# Reading a nanobody interface on a HIT domain protein

A phenylalanine in a loop is the landmark of this site, with a valine on one side and a histidine on the other. It belongs to the target, a HIT domain-containing protein from an Actinomycetes bacterium. All structures and outcomes here are model predictions, so experiments might show something different.

Target sequence: MLAREGEHVAKGDGFVAIRDINPQADVHLLVLPERHVDTFRDVSAFTPDESSRMLAFIADTARQAGLEDYRVIVNAGAGAGQTVFHLHWHILGWTGGDAPGMVGV

The starting binder, a nanobody of 122 residues: QVQLVESGGGLVQPGGSLRLSCAASGFTISDAGMGWYRQAPGKQRELVARFLSPDSTSYADSVKGRFTISGDNAKNTVYLQMNSLKPEDTAVYYCNANLLWYGGDWSLQEYWGQGTQVTVSS

In silico complex, binder last:
């Protein structure tokens, strides 16, 4: 049975941002390529242009979400905590104070 | 319609074995992140094992070396082989799936099965 669903918040240049369904910060977004890529280990198949657009989209997503300071995390593989089998970055922001030292993503 | 159906639970003596199955429908397990969780009475639900692919699995420390998660794409089913069972493994075991879905817009969806009881008792 469906327990949770994360909403789309931004899209562009072959990337999409969605809300995490189990937020671990005041703002918790995921950025992912629209094309299927399994893990961060597979980014070597990106062209330099794709890689540049990916990084720019991540930074722009954080800016549009109103985050001045934020953390970006990628988990590669089950042992590192990857739960969605599609490459994605976590963007984490805290609006009430400084980021905690560790977060469980 | 996505469904996760667990089976294979039961009563077993300490040191025994059980094999849990999670039959998935409505999506292909190779497109999802699959996992087994458990919840004992009065305790929080905890991760037991995670399966992304045959080459990417993880286990809770309490079950490493005793439990093995695996997938069968032809049957669209994930398994949890549980060996050397202990009374502290007694819990309801839940199958979990995380999928990325496109239906006009992208969404992340999490699904749970109804659970199967495992009881380890003398």
């Amino acid at each position: 049975m469906l327990a949770r669903e994360g909403e789309h918040v931004a899209k562009g240049d072959g990337f999409v941002a969605i809300r995490d369904i189990n937020p671990q910060a005041d703002v918790h977004l995921l950025v992912l390529p629209e094309r299927h890529v399994d893990t961060f280990r597979d980014v070597s198949a990106f062209t330099p242009d794709e890689s540049s657009r990916m990084l720019a989209f991540i930074a722009d997503t954080a800016r549009q979400a109103g985050l001045e300071d934020y953390r970006v995390i990628v988990n590669a593989g089950a042992g590192a905590g990857q739960t969605v089998f599609h490459l994605h970055w976590h963007i984490l922001g805290w609006t009430g104070g400084d980021a905690p030292g560790m977060v469980g993503v | 319609q996505v469904q996760l159906v667990e089976s294979g639970g039961g009563l077993v003596q300490p040191g025994g074995s059980l094999r849990l199955s999670c039959a998935a429908s409505g999506f292909t397990i190779s497109d999802a992140g699959m996992g087994w969780y458990r919840q004992a009475p009065g305790k929080q639900r905890e991760l037991v094992a995670r399966f992304l692919s045959p080459d990417s699995t993880s286990y809770a420390d309490s079950v490493k070396g005793r439990f093995t998660i695996s997938g069968d794409n032809a049957k669209n089913t994930v398994y949890l082989q549980m060996n050397s069972l202990k009374p502290e493994d007694t819990a309801v075991y839940y199958c979990n799936a995380n999928l990325l879905w496109y239906g006009g817009d992208w969404s992340l969806q999490e699904y749970w099965g109804q659970g199967t009881q495992v009881t380890v008792s003398s």

Numbering runs sequentially along each chain and follows no antibody scheme. At the start, the binder's CDR2 loop lies against the target loop running from Gly77 to Phe85, while CDR3 reaches across the target's strands to its N-terminus. Each trial mutates the best design so far, called the reference, and is compared with it.

## Trial 1

Would Leu52→Arg be a gain or a loss for binding? A large predicted loss. In the reference, this CDR2 leucine rests against the target's Gly77, Ala78, Gln82, Thr83 and Phe85. With arginine, the binder cannot be placed reliably. A long, charged side chain probably suits this uncharged patch poorly.

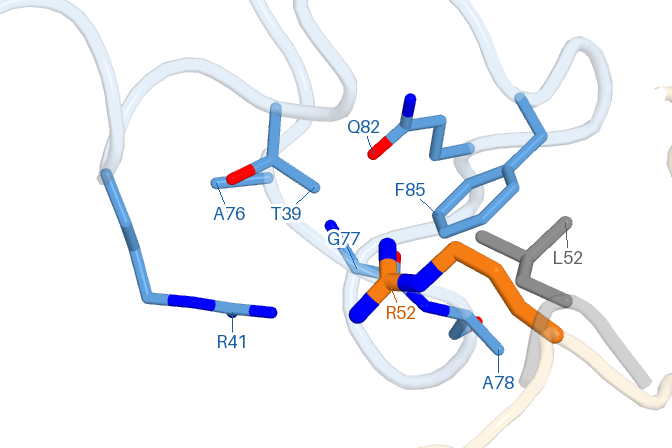
Leu52→Arg laid onto the reference pose, with the old side chain gray, the new one orange, and target residues including Ala78, Gln82 and Phe85 blue. These views use one predicted model apiece and draw its polar contacts as dashes; the description keeps to bonds found in a majority of the models.

## Trial 2

After Gly104→Asn, does binding go down? No, it is predicted to go up. The CDR3 glycine has no lasting target contact, and asparagine only grazes the target's His8 and Lys11. Meanwhile, binder Ser107 and Leu108 lose their hydrogen bonds to target Glu5 and Gly6, respectively. These contacts do not explain the gain, though replacing glycine may restrain the loop. Asn104 is carried forward.

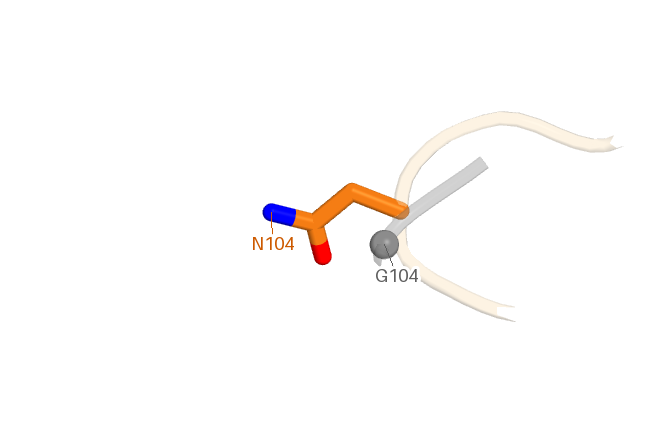
Gly104→Asn, with no target residue near enough to be drawn.

## Trial 3

Is Tyr102→Arg + Ser107→Arg a gain-of-affinity pair? Yes, predicted affinity improves. In CDR3, Arg102 hydrogen-bonds to the backbone of target Glu34, whereas tyrosine has no steady partner. Arg107 gives up the serine's contact with target Gly6. The new bond may help, but this trial alone cannot separate the mutations. Both enter the reference.

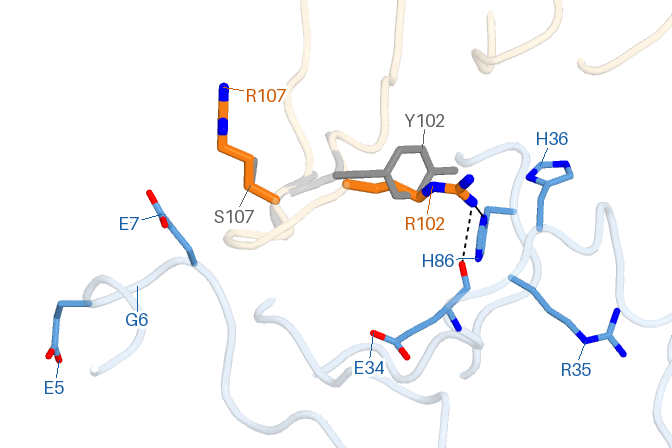
Tyr102→Arg + Ser107→Arg, with target residues including Glu5, Gly6, Glu34 and His86.

## Trial 4

Is Leu52→Ala predicted to strengthen or weaken binding? To weaken it. Alanine still touches the target's Phe85 but no longer reaches Gly77, Ala78, Gln82 or Thr83. Being nonpolar seems insufficient here: the side chain apparently also needs enough bulk to fill the space against the loop.

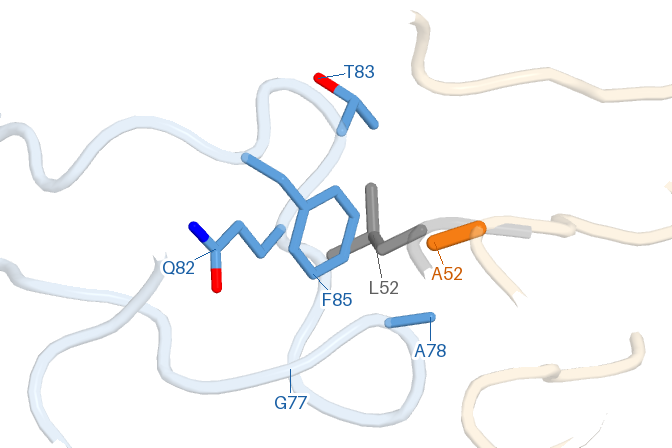
Leu52→Ala beside target Gly77, Ala78, Gln82, Thr83 and Phe85.

## Trial 5

What happens to affinity when Arg102→Tyr is introduced? Predicted affinity falls sharply. The restored tyrosine finds no steady contact, and the bond to the backbone of target Glu34 disappears. Because binder Arg107 remains, this points to position 102 as the source of the gain in trial 3. Either arginine helps or the aromatic ring hinders.

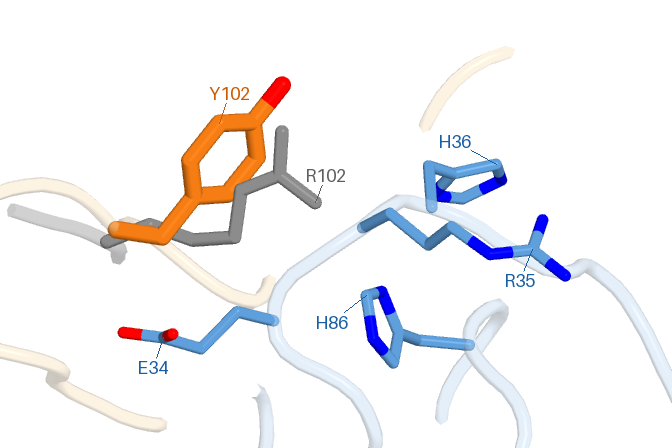
Arg102→Tyr near target Glu34, Arg35, His36 and His86.

## Trial 6

Would Leu52→Lys + Leu100→Ile be a step backward? Yes, modelled binding worsens. The binder adopts a different pose, in which Lys52 leaves the target's Phe85 patch for a salt bridge with Asp42 and a backbone hydrogen bond with Asp38. In CDR3, Ile100 still touches target Leu32 and His86. The new polar contacts may not repay the lost packing, although neither mutation is tested alone.

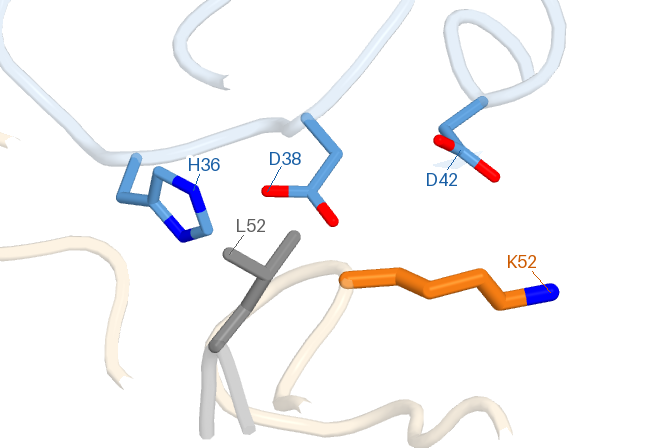
Leu52→Lys near target His36, Asp38 and Asp42, with the old binder laid onto the new pose.

## Trial 7

Would Arg50→Ile be a gain or a loss? Neither, by prediction. This CDR2 position keeps its packing against target Ala78 and Thr83 but loses Gly81. Elsewhere, binder Arg102 gains a hydrogen bond and packing with target His36, while binder Asn98 parts from target Thr83. The charge at position 50 appears dispensable, but the reference keeps arginine.

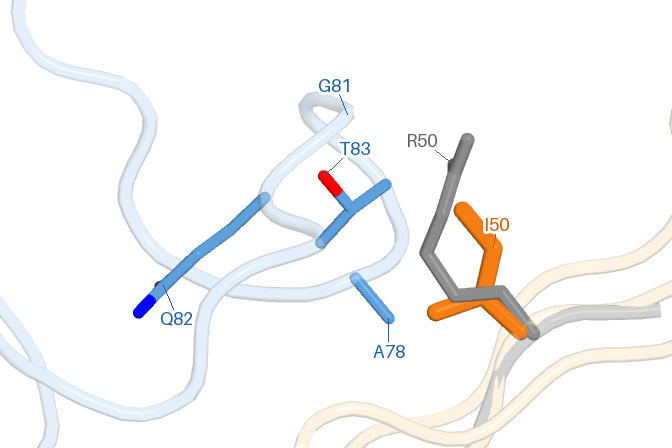
Arg50→Ile beside target Ala78, Gly81, Gln82 and Thr83.

## Trial 8

Does binding drop after Ser56→Asn? No, it rises in the prediction. Like serine, the CDR2 asparagine hydrogen-bonds to the backbone of target Ala78, and it also nestles against neighbouring Gly77. Its longer amide side chain plausibly improves the fit while preserving the polar contact. Asn56 joins the reference.

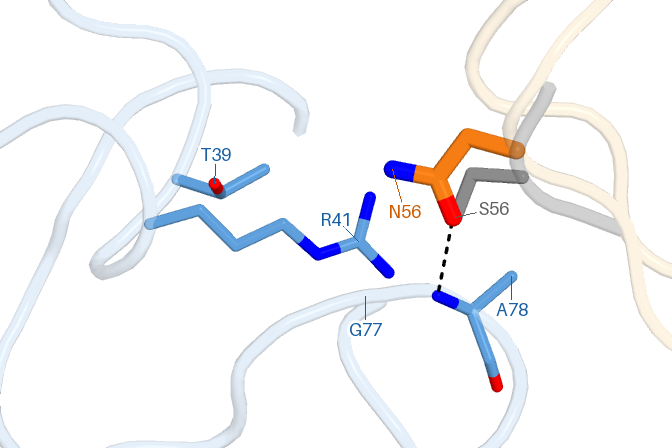
Ser56→Asn with target Thr39, Arg41, Gly77 and Ala78.

## Trial 9

Is Asp31→Met + Gln109→Lys a gain-of-affinity combination? No, it reduces predicted affinity. Position 31 in CDR1 has no steady target contact either way. In CDR3, Lys109 keeps the contact with target Leu2 and adds Glu5, while its neighbours gain a salt bridge to target Glu5 and backbone bonds to Arg4 and Gly6. However, binder Trp106 loses target His8, and binder Asn98 loses target Thr83. The trade may be unfavourable, but neither mutation can be singled out.

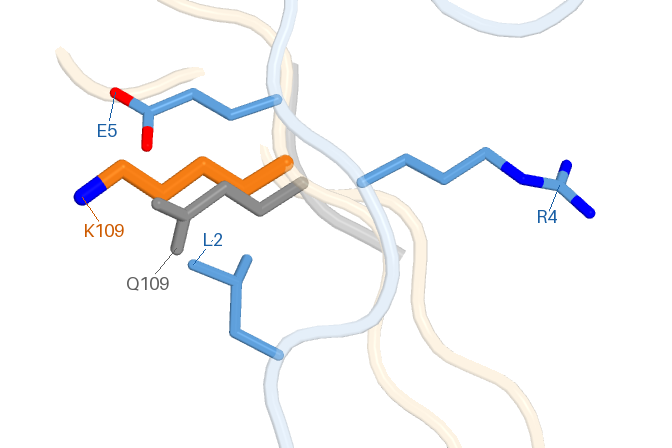
Gln109→Lys beside target Leu2, Arg4 and Glu5.

## Trial 10

Is Trp106→Leu expected to strengthen or weaken binding? To weaken it greatly. This CDR3 tryptophan lies against the target's His8, Val16, Leu32, Glu34 and His86, and its backbone hydrogen-bonds to His8. With leucine, no dependable pose emerges. Leucine is hydrophobic too, but is probably too small to cover the same surface.

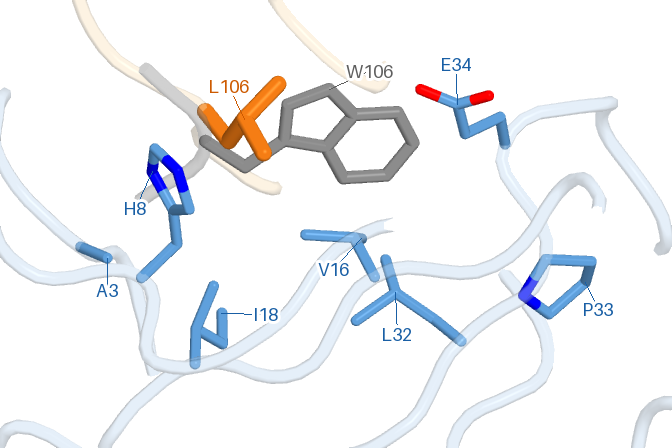
Trp106→Leu among target residues including His8, Val16, Leu32 and Glu34.

## Trial 11

What does Trp106→Thr do to affinity? Computed affinity falls steeply. The tryptophan's broad contact around target Val16 and Leu32 gives way to an uncertain binding arrangement. Threonine is short, branched and partly polar, so it is unlikely to stand in for a flat indole ring.

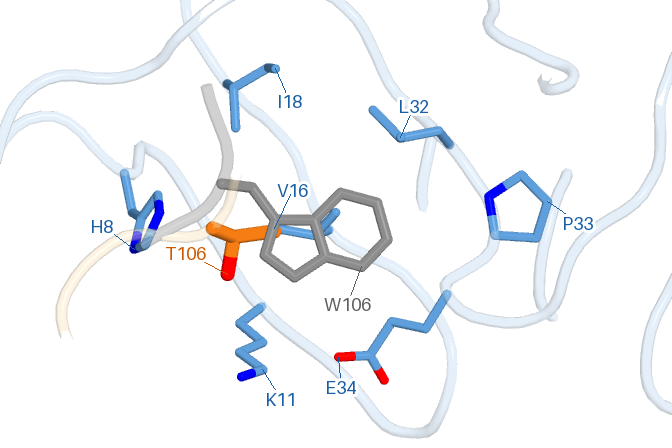
Trp106→Thr with target residues including Lys11, Val16, Ile18 and Leu32.

## Trial 12

Would Trp106→Asn set this binder back? Yes, predicted binding is far worse, and the binder has no trustworthy placement. Asparagine can donate a hydrogen bond, as tryptophan can, but offers little nonpolar surface to target Val16 and Leu32. Together, the replacements suggest that this position depends on a large aromatic side chain.

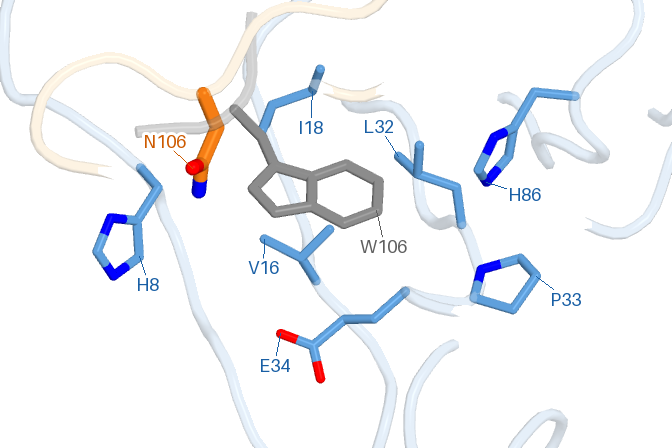
Trp106→Asn with target residues including Val16, Leu32, Glu34 and His86.

## Trial 13

Would Gly33→Ser + Asn98→Ile be a gain or a loss? Neither one, as modelled. Ser33 in CDR1 hydrogen-bonds to the backbone of target Thr83, a residue that glycine only brushes. Ile98 in CDR3 keeps target Thr83 and adds Ile21, and other CDR3 residues gain polar contacts. In CDR2, however, Arg50 loses its bond to target Ala78, and Leu52 slips off target Thr83. These changes may cancel out, and neither mutation is kept.

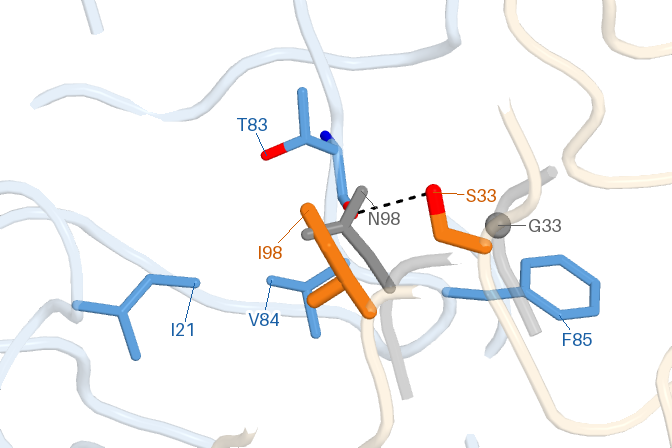
Gly33→Ser + Asn98→Ile near target Ile21, Thr83, Val84 and Phe85.

## Trial 14

After Asn56→Gly, does binding go down? Yes, the predicted drop is large. Glycine removes the side chain that touches target Gly77 and bonds to the backbone of Ala78, and the pose becomes unreliable. Both the missing side chain and a more flexible CDR2 could contribute.

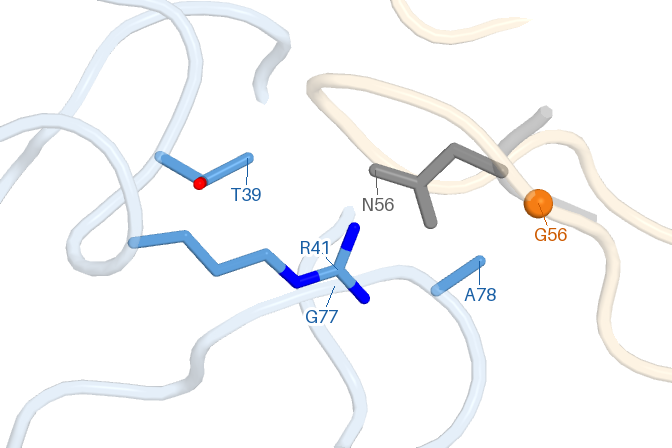
Asn56→Gly laid onto the reference pose, near target Thr39, Arg41, Gly77 and Ala78.

## Trial 15

Is Tyr111→Val a gain-of-affinity substitution? Yes, modelled affinity improves. Although this CDR3 tyrosine touches the target's N-terminus in the starting design, it has no steady contact in the reference, and neither does valine. Binder Trp106 also loses its hold on target His8. The contacts leave the gain unexplained. Val111 is carried forward.

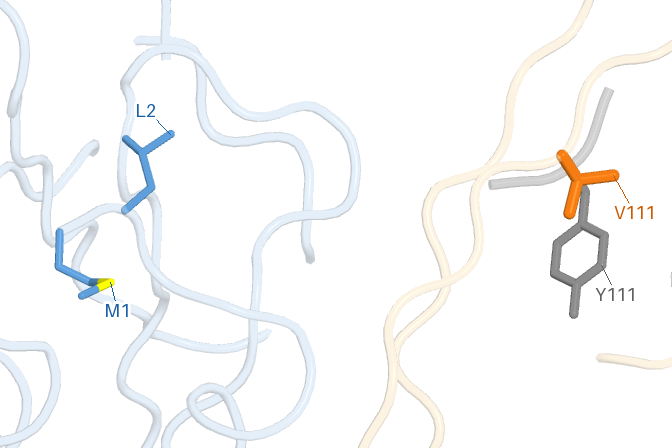
Tyr111→Val with target Met1 and Leu2.

## Trial 16

Is Gly103→Phe predicted to strengthen or weaken binding? To weaken it. The CDR3 glycine skims target Lys11, whereas phenylalanine finds no lasting partner. Binder Leu52 and Asp105 do gain contacts with target Gly77 and His8, respectively. The cost may instead come from an exposed ring or from a loop shape that needs glycine.

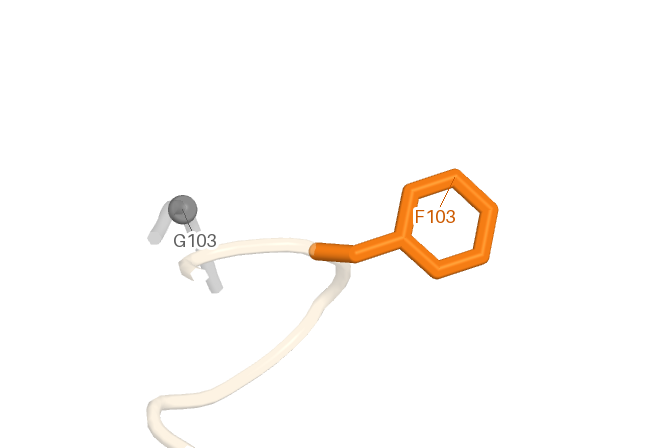
Gly103→Phe, with the old binder laid onto the new pose and no target residue close enough to show.

## Trial 17

What happens to affinity with Arg102→Ser? Predicted affinity holds about steady. Serine gives up both the bond to the backbone of target Glu34 and the packing on His86, so these seem inessential. Trials 3 and 5 may therefore say more about tyrosine being unwelcome than about arginine being needed. The reference retains Arg102.

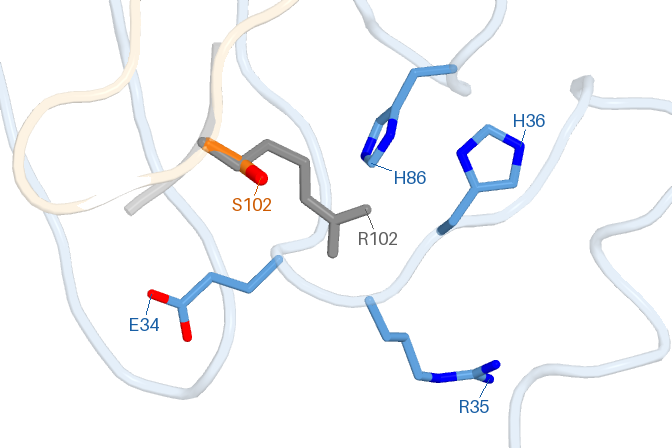
Arg102→Ser near target Glu34, Arg35, His36 and His86.

## Trial 18

Would Ala32→Tyr + Leu100→Ile be a step backward? Yes, a large one in the prediction. In the reference, Ala32 in CDR1 lightly touches target Phe85, and binder Leu100 sits against target Leu32, Val84 and His86. The variant cannot be positioned with confidence. Tyrosine may crowd the interface, or isoleucine's branching may fit poorly, but their effects are not separated.

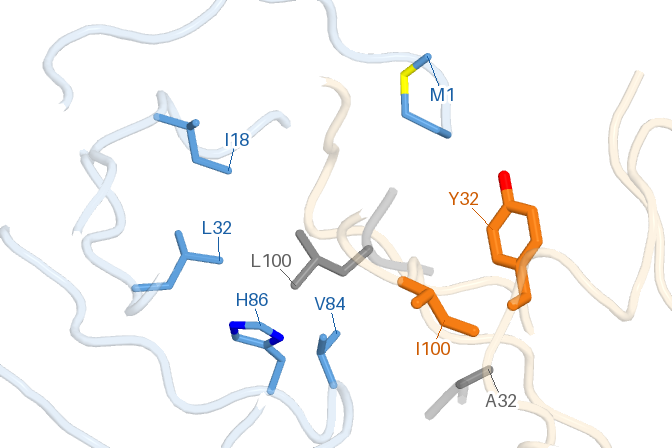
Ala32→Tyr + Leu100→Ile, with target residues including Leu32, Val84 and His86.

## Trial 19

Would Leu52→Gly + Leu100→Lys be a gain or a loss? A heavy predicted loss, with no convincing pose. Glycine removes the side chain lying against target Ala78, Gln82, Thr83 and Phe85, while lysine puts a charge where leucine meets target Leu32, Val84 and His86. Either could plausibly disrupt the packing.

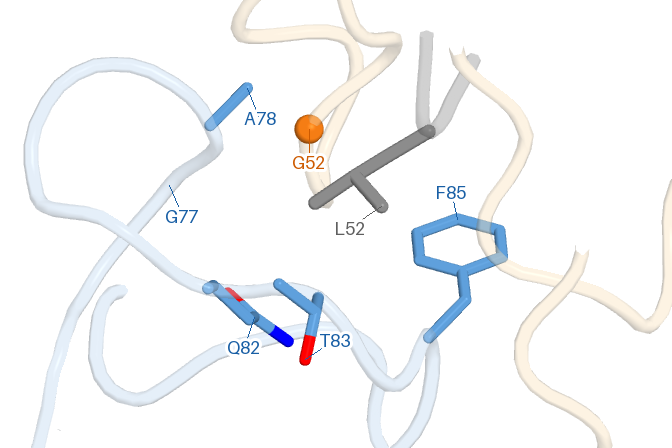
Leu52→Gly laid onto the reference pose, beside target Gly77, Ala78, Gln82, Thr83 and Phe85.

## What this target wants from a binder

The best design is the reference from trial 15, carrying Ser56→Asn + Tyr102→Arg + Gly104→Asn + Ser107→Arg + Tyr111→Val. It is predicted to bind far better than the start, and its interface is modelled with confidence.

Final sequence: QVQLVESGGGLVQPGGSLRLSCAASGFTISDAGMGWYRQAPGKQRELVARFLSPDNTSYADSVKGRFTISGDNAKNTVYLQMNSLKPEDTAVYYCNANLLWRGNDWRLQEVWGQGTQVTVSS

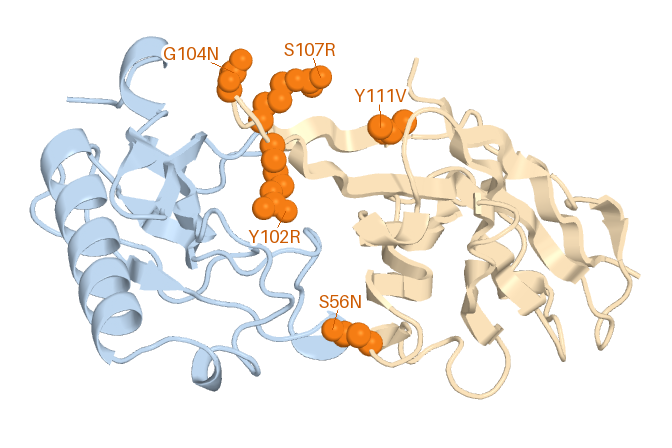
The whole final complex, with the target pale blue, the binder pale orange, and side chains that differ from the start as orange spheres.

The predictions favor a hydrophobic core of contacts: binder Trp106 over the target's Val16 and Leu32, and binder Leu52 against the target loop bearing Phe85. Binder Leu100 and Leu108 extend this packing around target Val84, although the former is mutated only in pairs and the latter is untested.

Beside that core, they favor compact polar side chains that bond to the backbone of target Ala78, with asparagine the best tried at binder position 56. Binder Asn104 and Val111 are also preferred, for reasons the contacts do not reveal. Binder positions 50 and 102 are more tolerant, accepting isoleucine and serine, respectively.

In the binder, the predictions argue against shrinking Trp106, shrinking or charging Leu52, placing glycine at 56, and putting tyrosine at 102 or phenylalanine at 103. They favor preserving the central packing over simply adding hydrogen bonds and salt bridges at its edge.